Designing a minibinder against a utrophin-like protein

The binder covers a largely helical surface of its target, where nonpolar side chains lie among polar and charged ones, with a loop alongside. The target is a utrophin-like protein from Ecdysozoa, possibly a single domain of it, and the binder is a helical miniprotein of 79 residues. Every structure and binding outcome here is predicted by computer, and none is measured.

Target sequence: QQVDGPSATTLKYQRQKDERVDVQKKTFAKWINSQLEKVTEAPISDLFTDLQDGQKLLVLLEMLCGEKVKPERGKMRVHYLNNVNKALQILEKNNVKLVNISNNDIVDGSPKLTLGLVWSIILHWQVKDVMKDMVSVDNDNNY

Starting binder: MSEAEYLLEVIKEMRRILRTSRISKKLIDKIKKFAEYLVKIPEELKDFVADDDEDEEYAKQILELAKEILKEIRKKRKQ

Folding the sequences together gives this model.
Amino acid sequence: QQVDGPSATTLKYQRQKDERVDVQKKTFAKWINSQLEKVTEAPISDLFTDLQDGQKLLVLLEMLCGEKVKPERGKMRVHYLNNVNKALQILEKNNVKLVNISNNDIVDGSPKLTLGLVWSIILHWQVKDVMKDMVSVDNDNNY
Amino acid sequence: MSEAEYLLEVIKEMRRILRTSRISKKLIDKIKKFAEYLVKIPEELKDFVADDDEDEEYAKQILELAKEILKEIRKKRKQ
């Protein structure tokens, strides 16, 4: 074990954090895939890499809110940035709060900011879906 | 209002609706799955909805309500 590396205690703590991030990553990927399956879109396997080009995000948002946006299919960073920016604009139009998250963060695969983006999407649409059904219960009670 | 405060209000409403006699099995399942996400990833709740100590209290209440909802669903399905 090299003297210049982190201590054994630090390495154990970092491993525990990595395991927590891995659970979060898999949980959110599972949610996304349950939505993509509804439109017969191929699933993602790694949240941090498979959202970088913005294309899956645009498919997901079209399914969730109906806004159709043509993705750029190029493989250059500028195409990824443009696609993710389009996704962020759709989210802003739908009143999804995105504090301190930029298209660069997603294209770079930032674990925390990618998780934050996806959690904001899950929160907004999962809550909206449940609330819609809860309003239907109240309306039925009025008859 | 903060994301944590908004989420807390939503969870309170889910609990209220869960107690009605007209709630569908499908809606109960949606509420259950949402609460299970909240309980399984408590550190993620802090990371996503709270960035300071003020929001930490809301996150704590959110977790407690999520646990309560799951308990009420178990009771409902046994009856």

Each step edits the binder and is compared with the baseline, the best design up to that point.

Step 1. Phe48, in the binder's third helix, rests against target Gly116 and Trp119. What is the predicted binding outcome of Phe48 to Met? Result: Essentially unchanged binding, and the baseline stays. Methionine keeps Gly116 and trades Trp119 for target Ile101, while binder Pro42 meets target Arg20. One nonpolar contact seems to substitute for another.

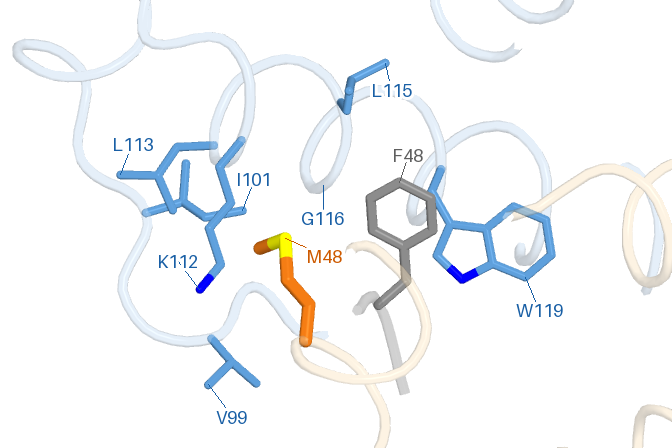
Phe48 to Met near target Ile101, Gly116 and Trp119, with the old side chain gray, the new one orange and target residues blue. These views use one predicted model apiece and draw its polar contacts as dashes; a bond that most other predictions lack is treated as absent in the text.

Step 2. Ile17, in the first helix, touches target Met134, and Glu44, in the third, hydrogen-bonds to target Gln24. Is complex formation predicted to be favoured or disfavoured by Ile17 to Ser with Glu44 to Asn? Result: Neither, and the baseline stands. Ser17 still reaches Met134, and Asn44 touches Gln24 without the hydrogen bond. Unless the edits offset each other, neither the larger side chain nor that bond appears to contribute much.

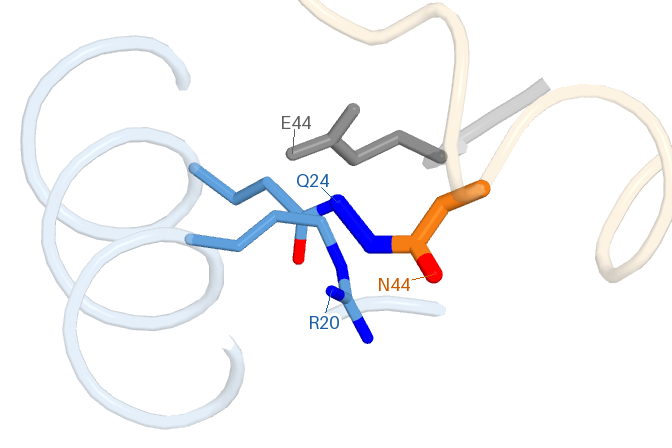
Glu44 to Asn, with target Arg20 and Gln24.

Step 3. Phe34, in the second helix, lies against target Leu123, Gln126 and Val127. How does Phe34 to Leu affect modelled binding? Result: Favourably, and Leu34 enters the baseline. Leucine keeps Val127 and reaches target Val130, giving up Leu123 and Gln126 for now. A smaller, branched side chain probably fits among these valines better than a rigid ring.

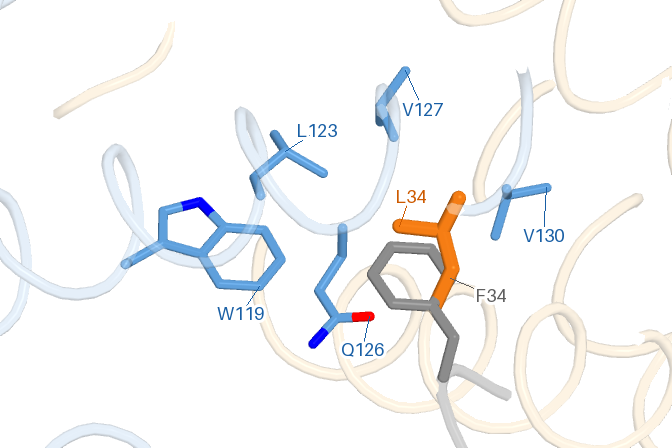
Phe34 to Leu, with target Leu123, Gln126, Val127 and Val130.

Step 4. Glu13, in the first helix, touches target Met134 and sits near the like charge of target Asp138. Does Glu13 to Gln hurt or help predicted binding? Result: Neither, so Glu13 remains. Glutamine keeps Met134 and removes the charge pairing, and binder Ile41 picks up target Phe28. Any repulsion may be mild, perhaps because water screens it.

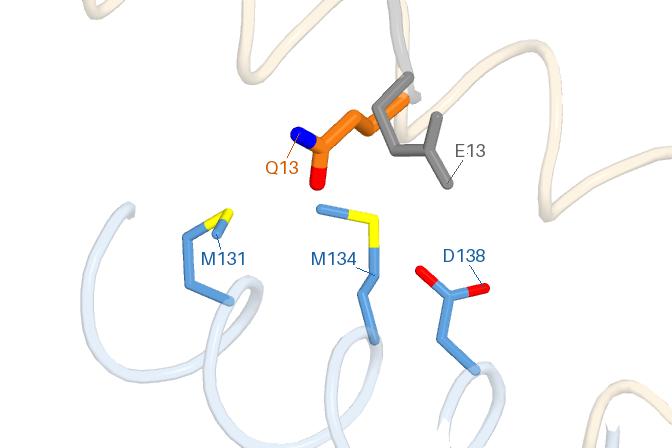
Glu13 to Gln, with target Met131, Met134 and Asp138.

Step 5. Ser21, in a binder loop, makes no lasting target contact, while Tyr37, in the second helix, now leans on target Phe28, Trp119 and Ile122. What do Ser21 to Lys and Tyr37 to Asn do to computed affinity? Result: It increases, and both edits are carried forward. Asn37 hydrogen-bonds to target Trp119 and Gln126, while Lys21 has no lasting contact. Binder Leu34 gains Gln126, and binder Asp51 forms a salt bridge with target Lys97. The small amide may suit the polar groups here, though the edits are not tested separately.

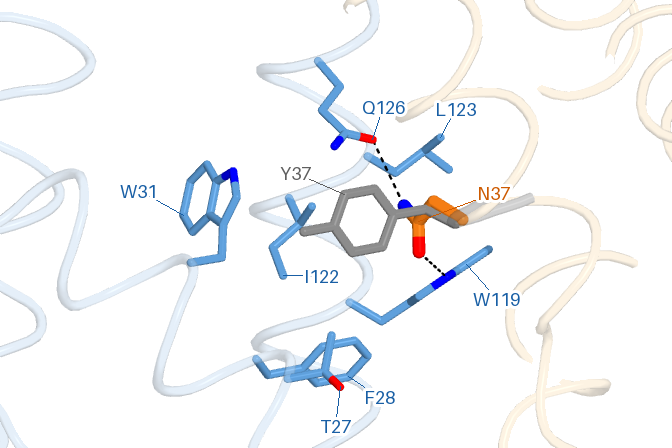
Tyr37 to Asn, with target Phe28, Trp119, Ile122 and Gln126.

Step 6. Lys33, in the second helix, only grazes target Gln126. What binding outcome is expected from Lys33 to Ala? Result: About the same binding, and Lys33 is retained. Alanine also just brushes Gln126, suggesting that the long charged side chain adds little to the interface.

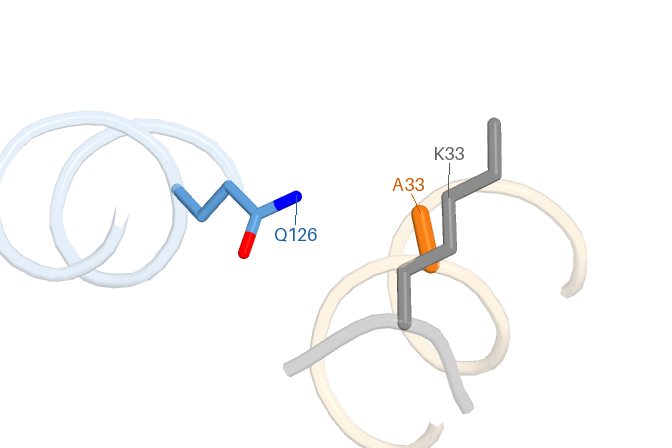
Lys33 to Ala, beside target Gln126.

Step 7. Val10, in the first helix, contacts target Val127 and Met131, and Leu34 contacts target Gln126, Val127 and Val130. Do the predictions favour or disfavour the complex after Val10 to Ile and Leu34 to Phe? Result: Strongly disfavoured, and both edits are dropped. Ile10 keeps the same partners, while Phe34 exchanges Val130 for target Leu123. Binder Leu38 gains target Trp119, but binder Asn37 loses its hydrogen bond to that residue. Both enlarged side chains meet Val127, so crowding is plausible. Step 3 casts suspicion on phenylalanine, but isoleucine may share the blame.

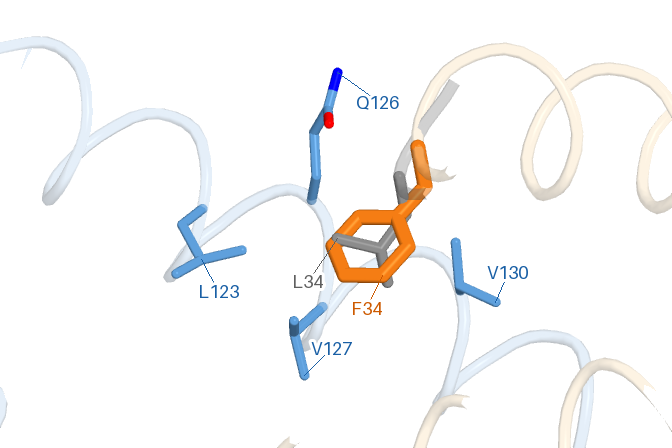
Leu34 to Phe, with target Leu123, Gln126, Val127 and Val130.

Step 8. Asn37 hydrogen-bonds to target Trp119 and Gln126, and Ile41, in the loop after the second helix, rests on Trp119. How do Asn37 to Pro and Ile41 to Tyr affect predicted binding? Result: Very unfavourably, and the baseline is kept. The variant cannot be placed on the target with confidence, so its contacts are unknown. Proline lacks the side-chain amide and tends to disrupt helices, and tyrosine adds bulk; either or both could be responsible.

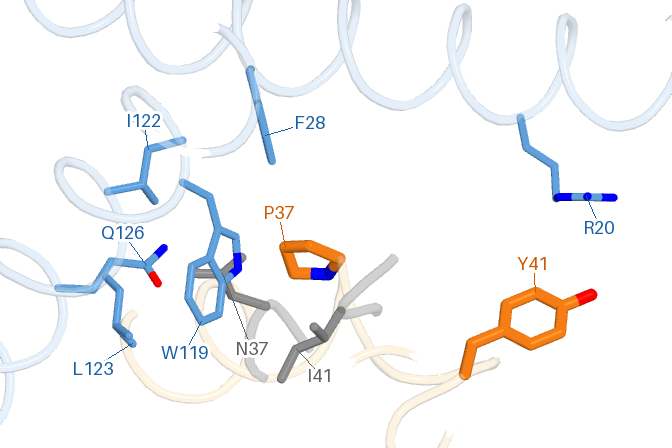
Asn37 to Pro and Ile41 to Tyr, overlaid on the baseline's pose near target Phe28, Trp119 and Gln126.

Step 9. In the current baseline, Glu44 lies against target Lys112. Is Glu44 to Leu expected to hurt or help binding? Result: It helps, and Leu44 joins the baseline. Leucine settles on target Trp119, and its neighbours rearrange. Binder Ile41 moves from Trp119 to target Gln24, binder Glu43 forms a salt bridge with target Arg20, and binder Leu34 reaches target Leu123. Binder Pro42 and Leu45 lose target Gln24 and Leu115, respectively. A nonpolar side chain likely covers the tryptophan ring better than glutamate or the asparagine of step 2.

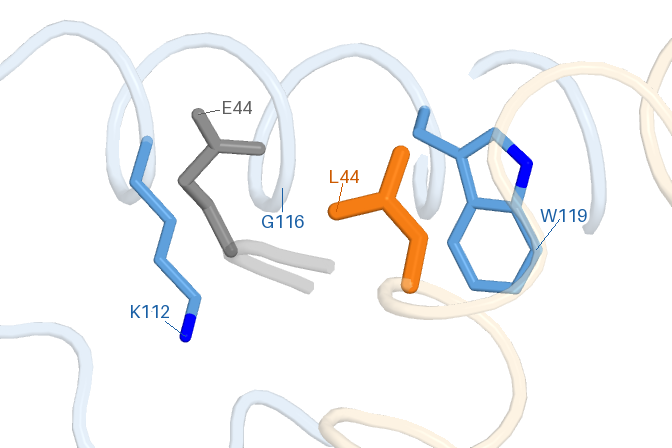
Glu44 to Leu, with the earlier binder overlaid on the new pose near target Lys112, Gly116 and Trp119.

Step 10. Lys40, at the end of the second helix, skims target Gln24, while Phe48 now contacts target Ile101, Leu113, Gly116 and Trp119. How does modelled affinity respond to Lys40 to Asn with Phe48 to Gln? Result: It rises, and both edits are adopted. Asn40 makes a backbone hydrogen bond with target Arg20. Gln48 lies against target Val99 and Trp119 and hydrogen-bonds to the Val99 backbone, while binder Leu44 gains Gly116. Loops often leave backbone groups free, and glutamine can pair with them as phenylalanine and methionine cannot. That may explain the gain, but Asn40 could also contribute.

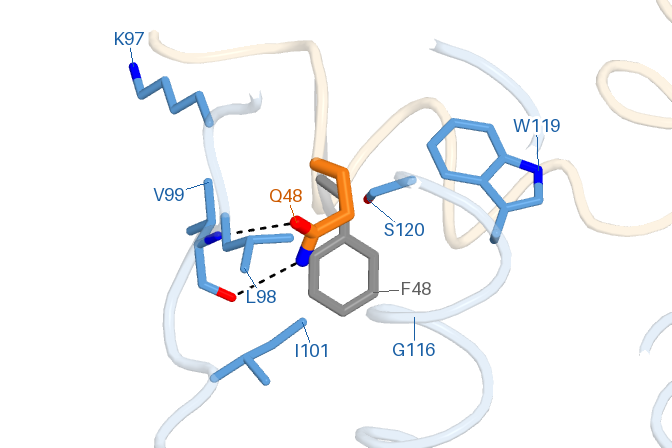
Phe48 to Gln, with target Val99, Ile101, Gly116 and Trp119.

Step 11. Ile41 now touches target Gln24 and Phe28, and Asp51, in a loop beyond the third helix, pairs with target Lys97. What is the computed binding outcome of Ile41 to Arg and Asp51 to Tyr? Result: Little change, and neither edit is kept. Arg41 contacts Gln24 and target Trp119, Tyr51 lies on target Val99, and binder Asn37 regains a hydrogen bond to Trp119. These gains may simply balance the lost salt bridge and Phe28 contact.

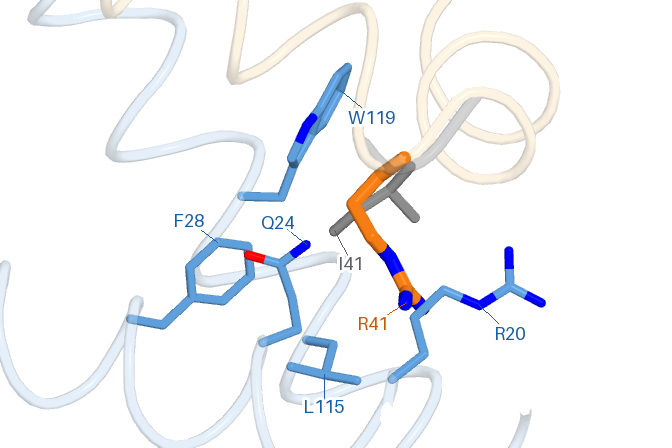
Ile41 to Arg, with target Arg20, Gln24, Phe28 and Trp119.

Step 12. Lys33 still sits at the fringe of target Gln126. On this newer baseline, is the modelled complex favoured or disfavoured by Lys33 to Ala? Result: Neither, and lysine stays. Alanine makes the same marginal contact, so the intervening edits seem to have given this position no larger role.

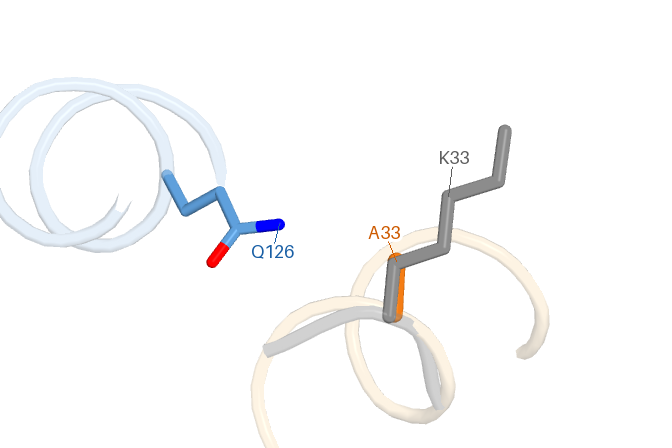
Lys33 to Ala on the newer baseline, beside target Gln126.

Step 13. Ile41 remains against target Gln24 and Phe28. What effect on binding is predicted for Ile41 to Asn? Result: A favourable one, and Asn41 becomes part of the baseline. It hydrogen-bonds to Gln24 while touching Phe28 and target Trp119. Binder Asn37 recovers its bond to Trp119, binder Leu44 trades target Gly116 for Phe28, and binder Asn40 loses its bond to target Arg20. A short amide apparently satisfies the glutamine and fits beside both rings, a combination that neither isoleucine nor arginine achieves.

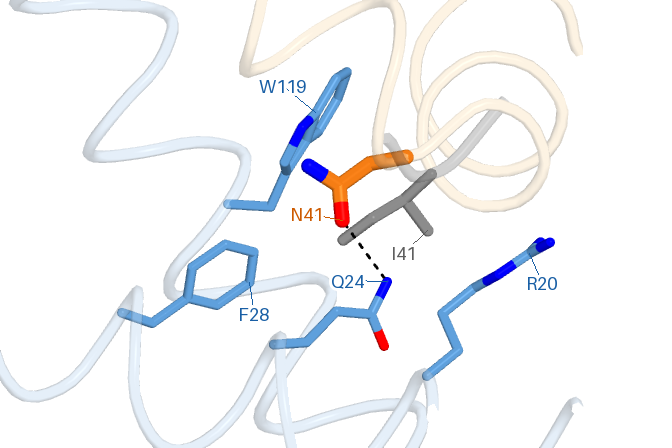
Ile41 to Asn, with target Arg20, Gln24, Phe28 and Trp119.

Step 14. Glu9, in the first helix, has no persistent target contact. Does Glu9 to Gln hurt or help computed binding? Result: Neither, and the baseline holds. Glutamine is equally uninvolved, so the charge here probably matters little to the target.

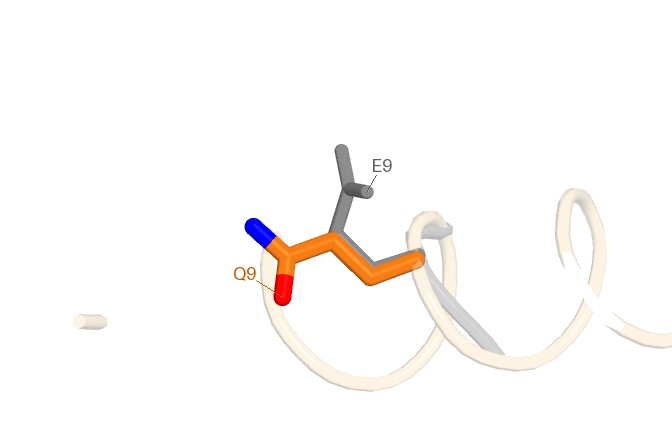
Glu9 to Gln, with no target residue close enough to draw.

Step 15. Asn37 hydrogen-bonds to target Trp119 and Gln126, and Asp51 now rests on target Val99. How do Asn37 to Phe and Asp51 to Lys alter predicted affinity? Result: Not discernibly, and both are set aside. Phe37 spreads over target Phe28, Trp119, Ile122 and Leu123, while Lys51 hardly reaches Val99. Binder Leu7 gains Leu123 as binder Leu34 and Leu38 lose it, and Leu34 also loses Gln126. Nonpolar contact may compensate for the missing hydrogen bonds, so step 5 does not imply that this site rejects rings.

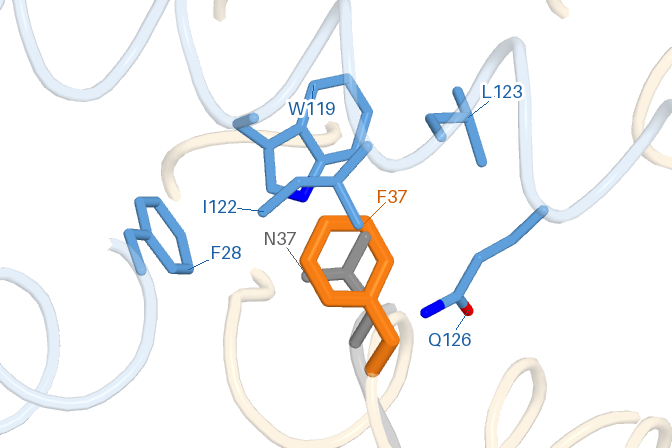
Asn37 to Phe, with target Phe28, Trp119, Ile122, Leu123 and Gln126.

Step 16. In the third helix, Glu43 and Asp47 form salt bridges with target Arg20 and Lys112, respectively. What binding outcome is modelled for Glu43 to Asp with Asp47 to Glu? Result: Much the same binding, and the baseline is unchanged. Both bridges survive, Asp43 adds a hydrogen bond to target Gln24, and Glu47 also lies against Lys112. These long, flexible partners seem to accommodate either acid.

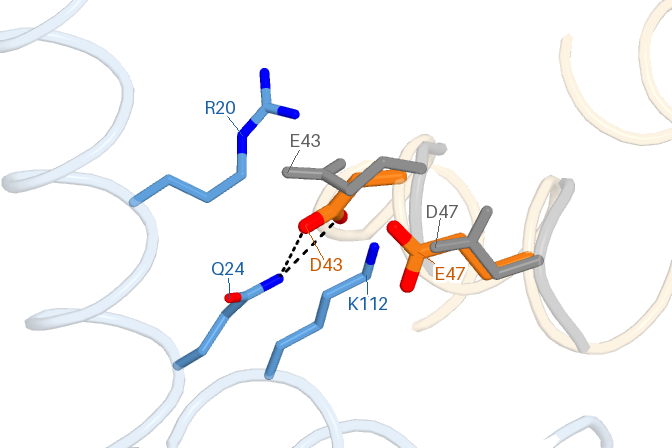
Glu43 to Asp and Asp47 to Glu, with target Arg20, Gln24 and Lys112.

The best design overall comes from step 13. It carries Ser21 to Lys, Phe34 to Leu, Tyr37 to Asn, Lys40 to Asn, Ile41 to Asn, Glu44 to Leu and Phe48 to Gln. It is predicted to bind far better than the starting binder, with a confidently modelled interface.

Final binder: MSEAEYLLEVIKEMRRILRTKRISKKLIDKIKKLAENLVNNPELLKDQVADDDEDEEYAKQILELAKEILKEIRKKRKQ

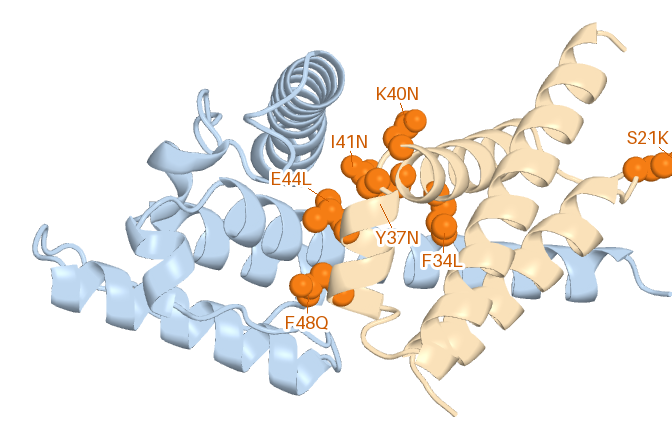
The final complex, with the target pale blue, the binder pale orange and side chains that differ from the start as orange spheres.

The predictions favour a binder that covers two nonpolar patches on this target. Along target Leu123, Val127, Val130, Met131 and Met134, binder Val10, Met14, Ile17, Leu27, Leu34 and Leu38 supply the packing, with leucine preferred to phenylalanine at 34. Around target Trp119, the predictions favour leucine at binder position 44, supported by Leu45 and Val49, and nearby amides that hydrogen-bond: binder Asn41 to target Gln24, Asn37 to target Trp119 and Gln126, and Gln48 to the target Val99 backbone. The evidence is clearest for positions 34, 41 and 44, each improved by a lone edit.

At the edges, binder Arg16 pairs with target Asp138, and binder Lys30 with target Asp129 and Asp133, while acids at binder positions 43 and 47 meet target Arg20 and Lys112. Removing the charge at binder position 9, 13 or 33 makes little predicted difference. The combinations to avoid, according to the predictions, are added bulk at both 10 and 34, and proline at 37 together with tyrosine at 41.